The nanobody covers a patch of gamma-glutamylcyclotransferase-like protein from Microplitis mediator made of short stretches of strand, two loops and the edge of a helix. The surface mixes aromatic and aliphatic side chains with polar groups and exposed backbone.

Target sequence: MNTSILVVYYFAYGSNMLDCRFNINIPRAKVVGIGQLENYRLDFFGYGKSWNGSGATIVRARDSQVWGVIWKMPESKVADLDRQEGVHVDLYKAIEIKVTSFSGKVYYCRSYKAVVDPKPAVKLDQLPDNRLPSSLYMKVLIKGAQDHHLPQDYIKFMKTIRHNNITDVYPEGLEACGLTGH

Starting nanobody: QVKLEESGGGSVQTGGSLRLTCAASGRIDSDYVFGWFRQAPGKEREFVSGIQWSGIDAGYADSVKGRFTISRDNAKNTVDLQMNSLKPEDTAIYYCAANKPVILGRRPEKWSYWGQGTQVTVSS

In silico complex, binder last:
Amino acid sequence: MNTSILVVYYFAYGSNMLDCRFNINIPRAKVVGIGQLENYRLDFFGYGKSWNGSGATIVRARDSQVWGVIWKMPESKVADLDRQEGVHVDLYKAIEIKVTSFSGKVYYCRSYKAVVDPKPAVKLDQLPDNRLPSSLYMKVLIKGAQDHHLPQDYIKFMKTIRHNNITDVYPEGLEACGLTGH
Amino acid sequence: QVKLEESGGGSVQTGGSLRLTCAASGRIDSDYVFGWFRQAPGKEREFVSGIQWSGIDAGYADSVKGRFTISRDNAKNTVDLQMNSLKPEDTAIYYCAANKPVILGRRPEKWSYWGQGTQVTVSS
Repeated sequence: MNTSILVVYYFAYGSNMLDCRFNINIPRAKVVGIGQLENYRLDFFGYGKSWNGSGATIVRARDSQVWGVIWKMPESKVADLDRQEGVHVDLYKAIEIKVTSFSGKVYYCRSYKAVVDPKPAVKLDQLPDNRLPSSLYMKVLIKGAQDHHLPQDYIKFMKTIRHNNITDVYPEGLEACGLTGH
Repeated sequence: QVKLEESGGGSVQTGGSLRLTCAASGRIDSDYVFGWFRQAPGKEREFVSGIQWSGIDAGYADSVKGRFTISRDNAKNTVDLQMNSLKPEDTAIYYCAANKPVILGRRPEKWSYWGQGTQVTVSS
């Protein structure tokens, strides 16, 4: 019988791009690269108390792309990740997507998107008040993107995203990253 | 702005190994990507390998996969090309190159900075 350690690729485009945050939850996950997801766009939806604002999602959109971090993790940790993403309460749903890395290698990744897409599509510097991420949430996303060297134009785009001015957030593990709400 | 200087070229017999080093200096930031190209006599310059700043993701031409390894040395600010199992068709001038791409470009026109080149000769 041939037995091997089963692994899953996970595409993170939100707060899980930040190593110190993600590795607390999934300590054996390892970064294998950065990549782009074609024909999706970044968006924001809902309201969560832990971030005191909207959370990131992805929405199918022709000719758009989302950059993120490709994690390799044990298959045995997928249930834990699903729980953290609120799959059991229909906050996010798991999807399988094709991601192309910097070098052109194709990864079939698990990722997560809002069960109900936010509408209407708007430019992210013009997000309506009820779809604003918090200021600290955006700092976490941008730090993750910077730490992994996502394309400079994509990071500049992220810095234009409209946010609420709330820095008073209480997500688990943020203290370990040296980031605090004010 | 970026200066690139190759070393490590020379002559070896078929099946031999060489290690090329590209020393990078000047205004380098984390967005740069480094790579190696080669040009054989009478041929166009062709992509050999390229590596992301982090050193995690790298690409190779099909003709060198499994024989060549690109790596980055954080302490020395160098990019190395380890060339094993060399063949006469690997004979060329090898050039170090750098640019700031969104993805790894394989065409020479996509690269902004170039070294002067180092000769590699593989004899039968």

Numbering is sequential along each chain and follows no antibody scheme. All structures here are modeled, so every effect on binding is a prediction rather than a measurement.

At the start, CDR1 and CDR2 meet target His149, and CDR1 also reaches Gln152. CDR3 lies against target Trp67, and all three CDRs touch target Phe102. Each trial modifies the best design so far, called the parent.

## Trial 1

Pro101 to Leu and Ile103 to Leu, both in CDR3, bring a large predicted gain in complex formation. Leu101 only grazes target Phe102, which the proline rested against. Leu103, however, keeps the isoleucine's contact with target Trp67 and also reaches Phe102. Branching farther from the backbone may let leucine span both rings, although the two effects cannot be separated. Both substitutions are carried forward.

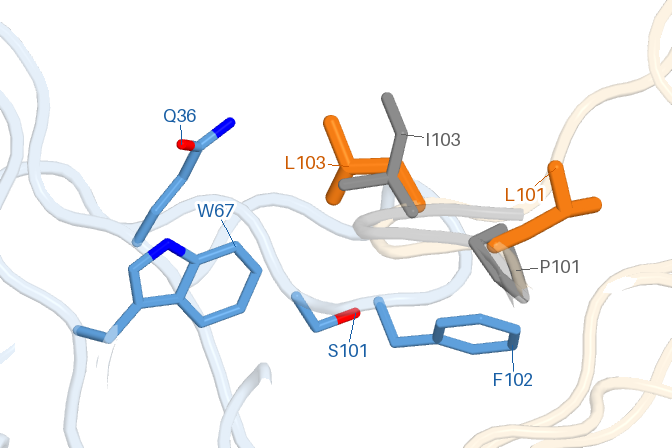
Pro101 to Leu and Ile103 to Leu near target Trp67 and Phe102, with old side chains gray, new ones orange and target residues blue. Throughout, dashed lines are the polar contacts of just the one model drawn; a bond that most other predictions lack is treated as absent in the text.

## Trial 2

Carrying Ser30 to Tyr, Asp31 to Glu and Asp57 to Pro, the binder is predicted to be severely impaired. No reliable complex emerges. In the parent, Ser30 and Asp31 touch target His149 and Gln152, respectively, while Asp57 in CDR2 hydrogen-bonds to target Ser101, Ser103 and the backbone of Phe102 and Ser103. Proline's side chain cannot make these bonds, a plausible cause.

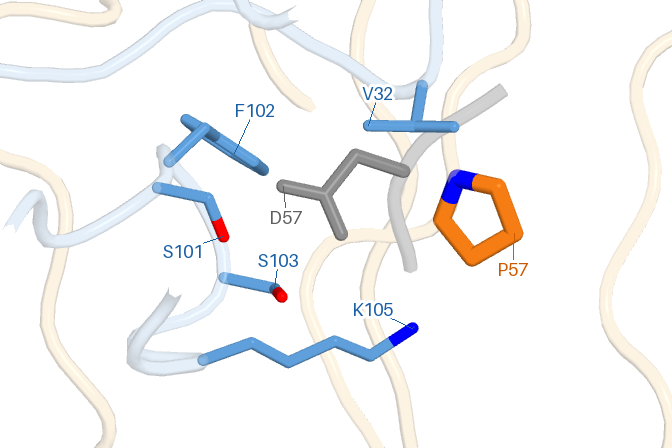
Asp57 to Pro, overlaid on the parent's pose beside target Ser101, Phe102 and Ser103.

## Trial 3

Compared with the parent, Asp57 to Trp with Ala58 to Gly is computed to bind far worse. Its placement on the target is uncertain. A bulky indole replaces the compact carboxylate suited to the target's serine loop, and glycine may loosen CDR2 where alanine brushed target Ser103.

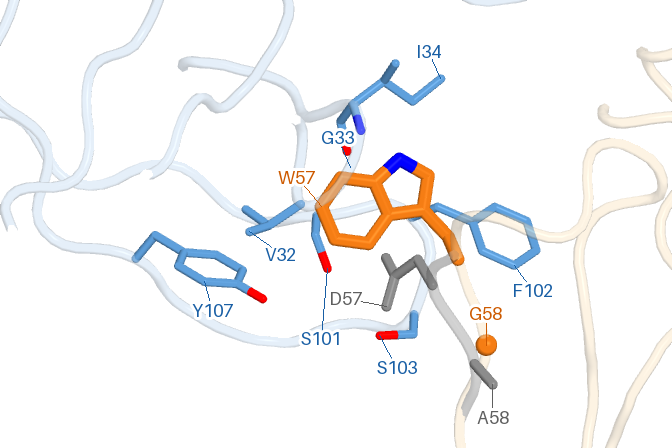
Asp57 to Trp and Ala58 to Gly, overlaid on the parent's pose near target Ile34, Phe102 and Ser103.

## Trial 4

The variant with Asp31 to Glu, Ala58 to Val and Leu103 to Tyr is classed as strongly affinity-lowering in the prediction. Glu31 still meets target Gln152, and the Val58 backbone gains a hydrogen bond to target Ser103. Tyr103 bonds to target Gln36 and touches Ser101 and Phe102, but leaves Trp67. The new polar contacts may be poor compensation for that hydrophobic one.

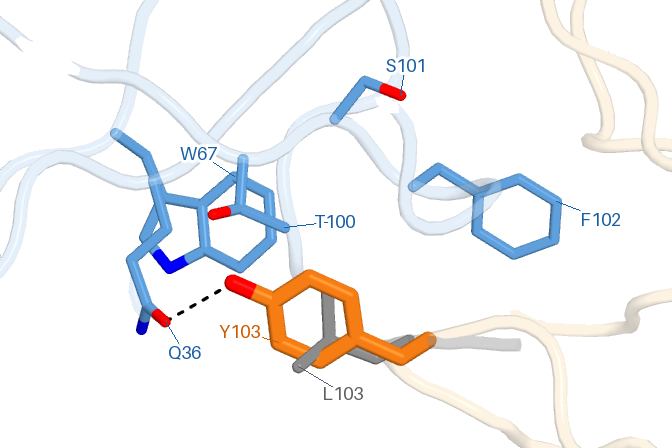
Leu103 to Tyr among target Gln36, Trp67, Ser101 and Phe102.

## Trial 5

For Ile51 to Val, Ile56 to Met and Asp57 to Thr, the predicted consequence is a large loss of binding. The model finds no dependable arrangement. In the parent, Ile51 skims target Phe102 and Ile56 lies against target Val31 and Val32. Both positions stay hydrophobic, so suspicion falls on threonine, which is uncharged and probably unable to reproduce the Asp57 network.

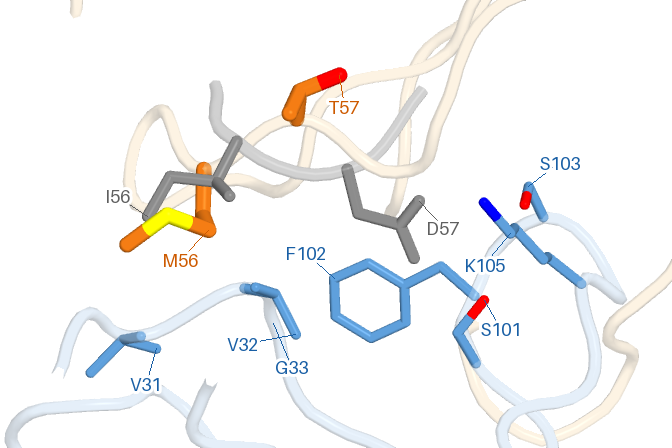
Ile56 to Met and Asp57 to Thr near target Val31, Val32, Ser101 and Ser103.

## Trial 6

With Ser30 to Asn and Asp57 to Trp, expected binding is much weaker than the parent's. The binder shifts. Trp57 covers target Val31 through Ile34 and Phe102 and bonds to the His148 backbone, but the serine-loop hydrogen bonds disappear. Asn30 and binder Trp53 lose target His149, and binder Asp31, despite new contacts, approaches the like-charged target Asp153. Broader hydrophobic contact apparently does not replace the polar anchor.

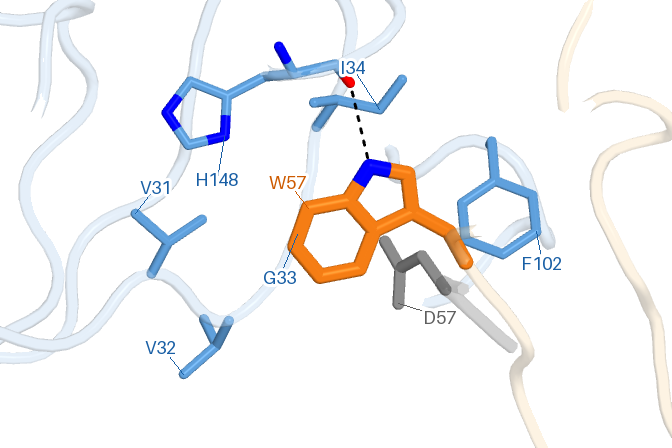
Asp57 to Trp near target Val31 through Ile34, Phe102 and His148, with the parent overlaid on the new pose.

## Trial 7

Against the parent, Trp111 to Tyr is computed to bind better. Neither residue at this CDR3 position touches the target consistently. Elsewhere, binder Asp31 gains a hydrogen bond to the backbone of target Gln152, and binder Arg106 to that of target Ser103. The smaller ring may let CDR3 settle differently, but the contacts do not establish a mechanism. Tyr111 is retained.

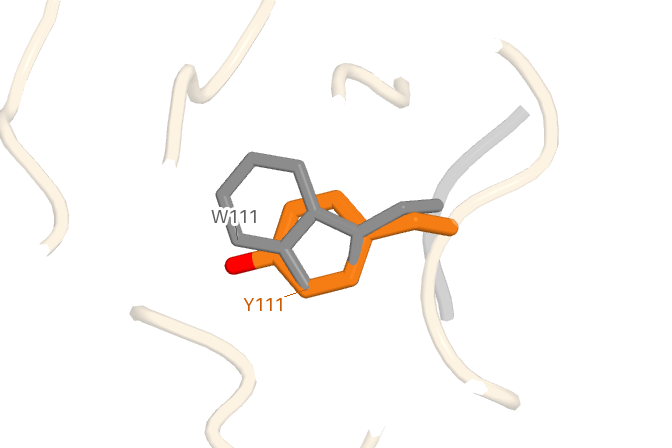
Trp111 to Tyr, with no target residue close enough to be drawn.

## Trial 8

Ser54 to Arg, Asp57 to Ala and Leu104 to Met together are predicted to lower affinity. Arg54, like serine, only skirts target His149, and Met104 preserves leucine's contacts, including a backbone-to-backbone hydrogen bond with target Phe102. Ala57 touches Phe102 but loses the aspartate's hydrogen bonds, the likeliest cause. Binder Ser30 and Trp53 also leave His149, and binder Asp31 nears target Asp153.

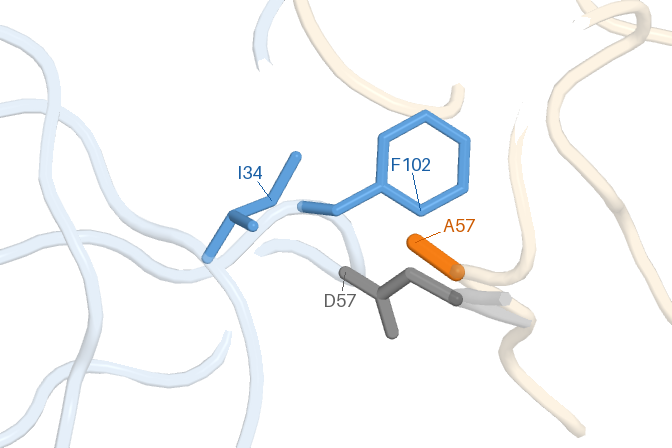
Asp57 to Ala near target Ile34 and Phe102, with the parent overlaid on the new pose.

## Trial 9

The modeled effect of Ile51 to Phe, Gly59 to Leu and Leu104 to Ile is a steep loss of binding. No convincing complex forms. Positions 51 and 59 previously just reached target Phe102 and Ser103, respectively, and may lack room for larger groups. Isoleucine's branch next to the backbone could also disturb the bond from position 104 to Phe102.

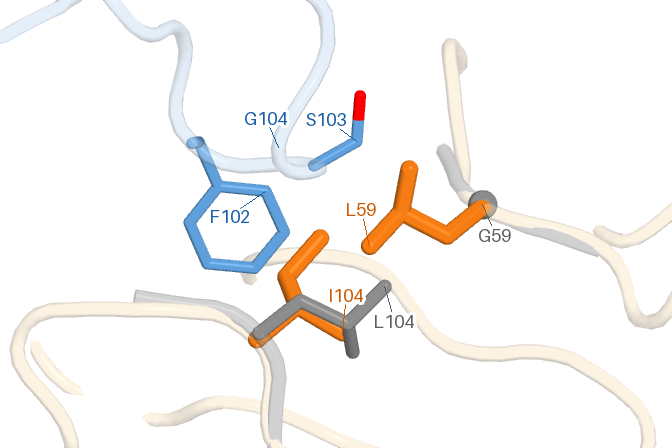
Leu104 to Ile and Gly59 to Leu, overlaid on the parent's pose beside target Phe102 and Ser103.

## Trial 10

Carrying Ser30 to Glu and Ala58 to Pro, the binder improves in predicted binding. Serine touched target His149 and hydrogen-bonded to Gln152; the longer glutamate bonds to both. Pro58 remains marginal to target Ser103 but may stiffen the backbone beside binder Asp57. Binder Gln52 loses contact with target Ile34, and Asp57 no longer lies against target Phe102. Both substitutions enter the parent, their individual contributions unresolved.

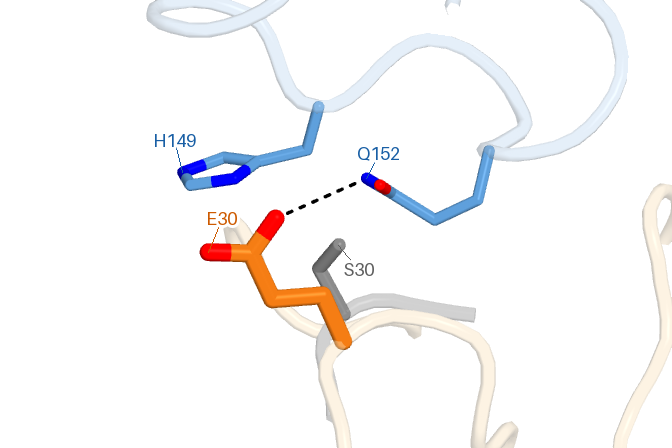
Ser30 to Glu beside target His149 and Gln152.

## Trial 11

Relative to the parent, Ser54 to Tyr, Val102 to Phe and Leu104 to Thr are expected to make binding far worse. The binding mode is unresolved. Aromatic rings may crowd the sites where Ser54 met target His149 and Val102 met target Trp67 and Pro151. Threonine also offers less hydrophobic surface to target Phe102.

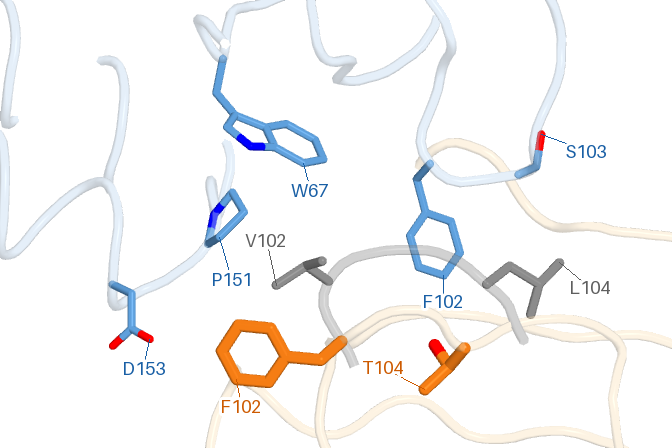
Val102 to Phe and Leu104 to Thr, overlaid on the parent's pose near target Trp67, Phe102 and Pro151.

## Trial 12

The variant with Val33 to Thr and Gln52 to Gly is classed as roughly affinity-preserving in the prediction. Thr33, similar in shape to valine, still rests against target Phe102, whereas Gly52 gives up most of glutamine's contact with that ring. The glutamine side chain therefore seems dispensable. The parent stands.

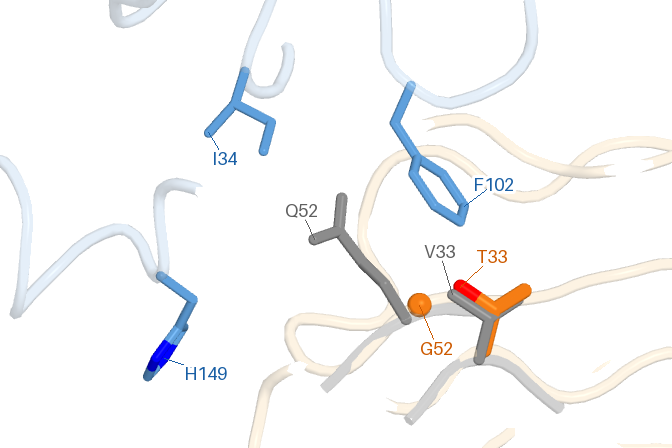
Val33 to Thr and Gln52 to Gly near target Ile34, Phe102 and His149.

## Trial 13

Asp57 to Thr with Val102 to Ile causes a large predicted loss in complex formation. The model cannot place the binder with confidence. Isoleucine adds just one carbon beside target Trp67 and Pro151, so removal of the carboxylate from the target's serine loop is the more probable cause.

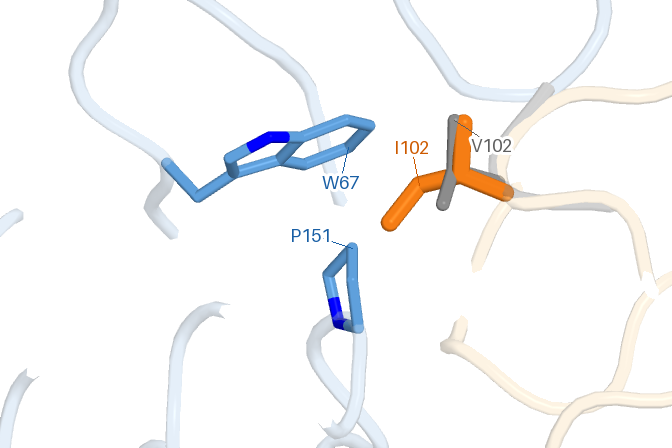
Val102 to Ile, overlaid on the parent's pose beside target Trp67 and Pro151.

## Trial 14

With Glu30 to Ser, Gln52 to Gly and Val102 to Pro, the binder is predicted to bind better than the parent. Ser30 still touches target His149 but hydrogen-bonds only to Gln152. Gly52 hardly reaches target Phe102, and Pro102 keeps target Trp67 while losing Pro151. These diminished contacts do not explain the gain; proline may help hold CDR3 in its bound shape. All three substitutions are carried forward.

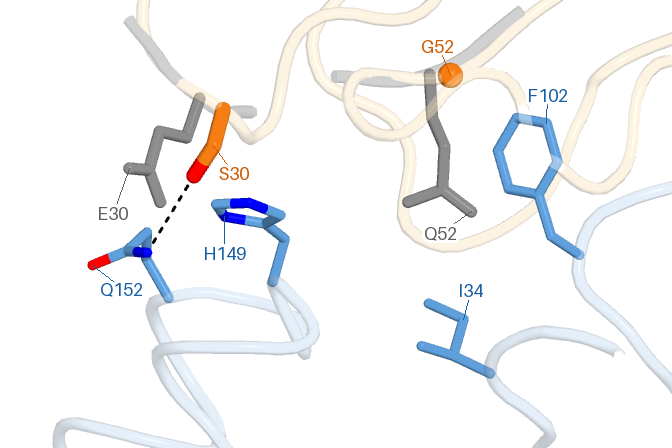
Glu30 to Ser and Gln52 to Gly near target Phe102, His149 and Gln152.

## Trial 15

Set against the parent, Gly52 to Met with Arg106 to Tyr is computed to bind far worse. No trustworthy pose results. Tyrosine lacks the flexible guanidinium-bearing side chain with which Arg106 reaches the backbone of target Ser103. Methionine restores bulk near target Phe102, although the similarly sized glutamine was accommodated there earlier.

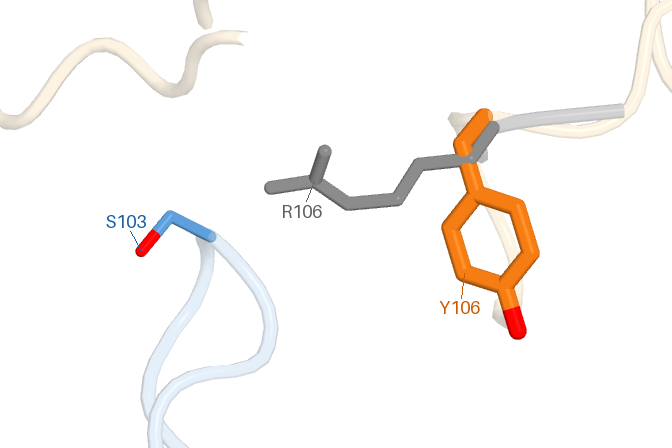
Arg106 to Tyr, overlaid on the parent's pose beside target Ser103.

## Trial 16

The pairing of Asp31 to Glu and Asp57 to Asn is predicted to be sharply affinity-lowering. The complex is poorly defined. Extra length at position 31 may disrupt the bond to the target Gln152 backbone. Asparagine keeps aspartate's shape but exchanges an acceptor for a donor and loses the charge, which may suit the target's serine loop poorly.

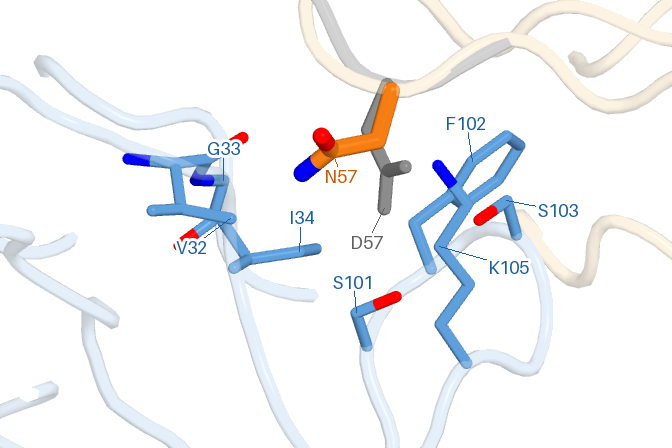
Asp57 to Asn, overlaid on the parent's pose beside target Ser101, Phe102 and Ser103.

## Trial 17

For Asp31 to Pro and Leu104 to Glu, the computed consequence is a large loss of binding. The binder has no well-supported position. Proline removes the carboxylate facing target Gln152, while glutamate brings a charge to where leucine covered target Phe102. Either could be responsible.

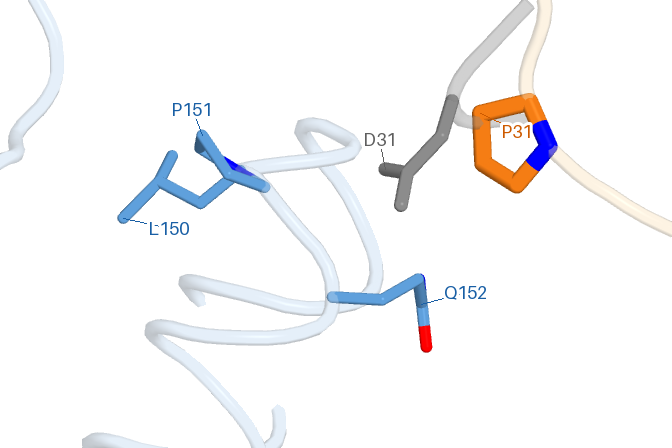
Asp31 to Pro, overlaid on the parent's pose near target Leu150, Pro151 and Gln152.

## Trial 18

Carrying Ser54 to Asn and Asp57 to Thr, the binder is greatly impaired in modeled binding. Its placement is again unreliable. Ser54 made only glancing contact with target His149, so disruption of the Asp57 hydrogen bonds is the more plausible explanation.

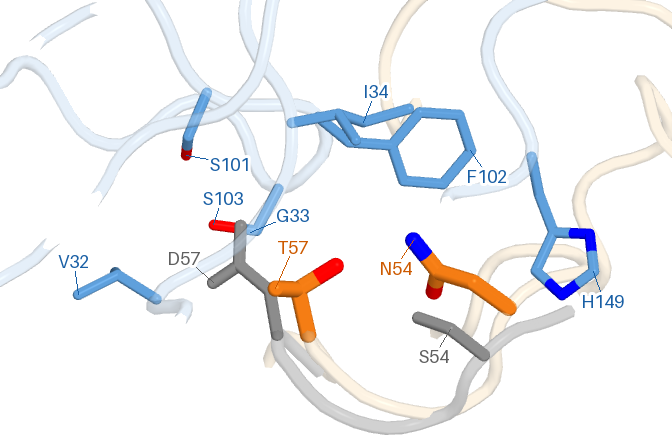
Ser54 to Asn and Asp57 to Thr near target Ser101, Phe102, Ser103 and His149.

## Overall design and target preferences

The best design comes from trial 14. It has a confidently modeled interface and is predicted to bind far better than the starting nanobody, from which it differs by Gln52 to Gly, Ala58 to Pro, Pro101 to Leu, Val102 to Pro, Ile103 to Leu and Trp111 to Tyr.

Final sequence: QVKLEESGGGSVQTGGSLRLTCAASGRIDSDYVFGWFRQAPGKEREFVSGIGWSGIDPGYADSVKGRFTISRDNAKNTVDLQMNSLKPEDTAIYYCAANKLPLLGRRPEKYSYWGQGTQVTVSS

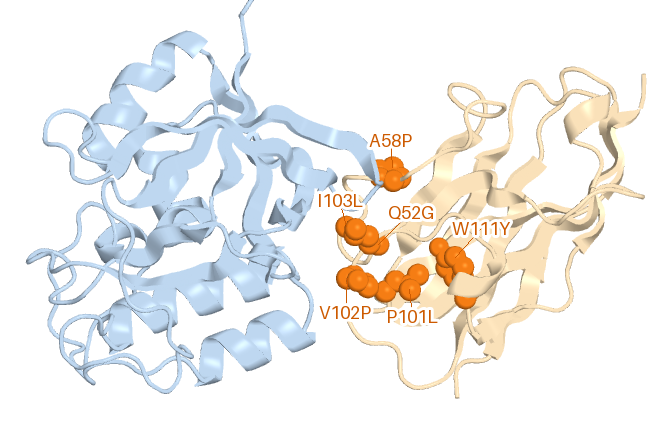
The final complex, with the target pale blue, the binder pale orange and side chains that differ from the start as orange spheres.

The predictions favor a short carboxylate at binder position 57, hydrogen-bonding to the target loop around Ser101 through Ser103. Every replacement fares worse, although each comes with other substitutions. Binder Arg106 and the Leu104 backbone secure the same loop.

Around target Trp67 and Phe102, the predictions favor moderately sized aliphatic residues in CDR3: leucine at 103 and 104, and proline or valine at 102. At target His149 and Gln152, they favor serine or glutamate at binder position 30, aspartate at 31 and the retained Trp53. Binder Val33 and Ile56 add hydrophobic contact with target Phe102 and the Val31 strand, respectively. Position 52 needs no side chain, and tyrosine is preferred to tryptophan at 111, away from the interface.

The changes to avoid, all judged in combination, are replacing Asp57, Asp31 or Arg106, placing aromatic rings at binder positions 102 or 103, and giving position 104 a polar or beta-branched side chain.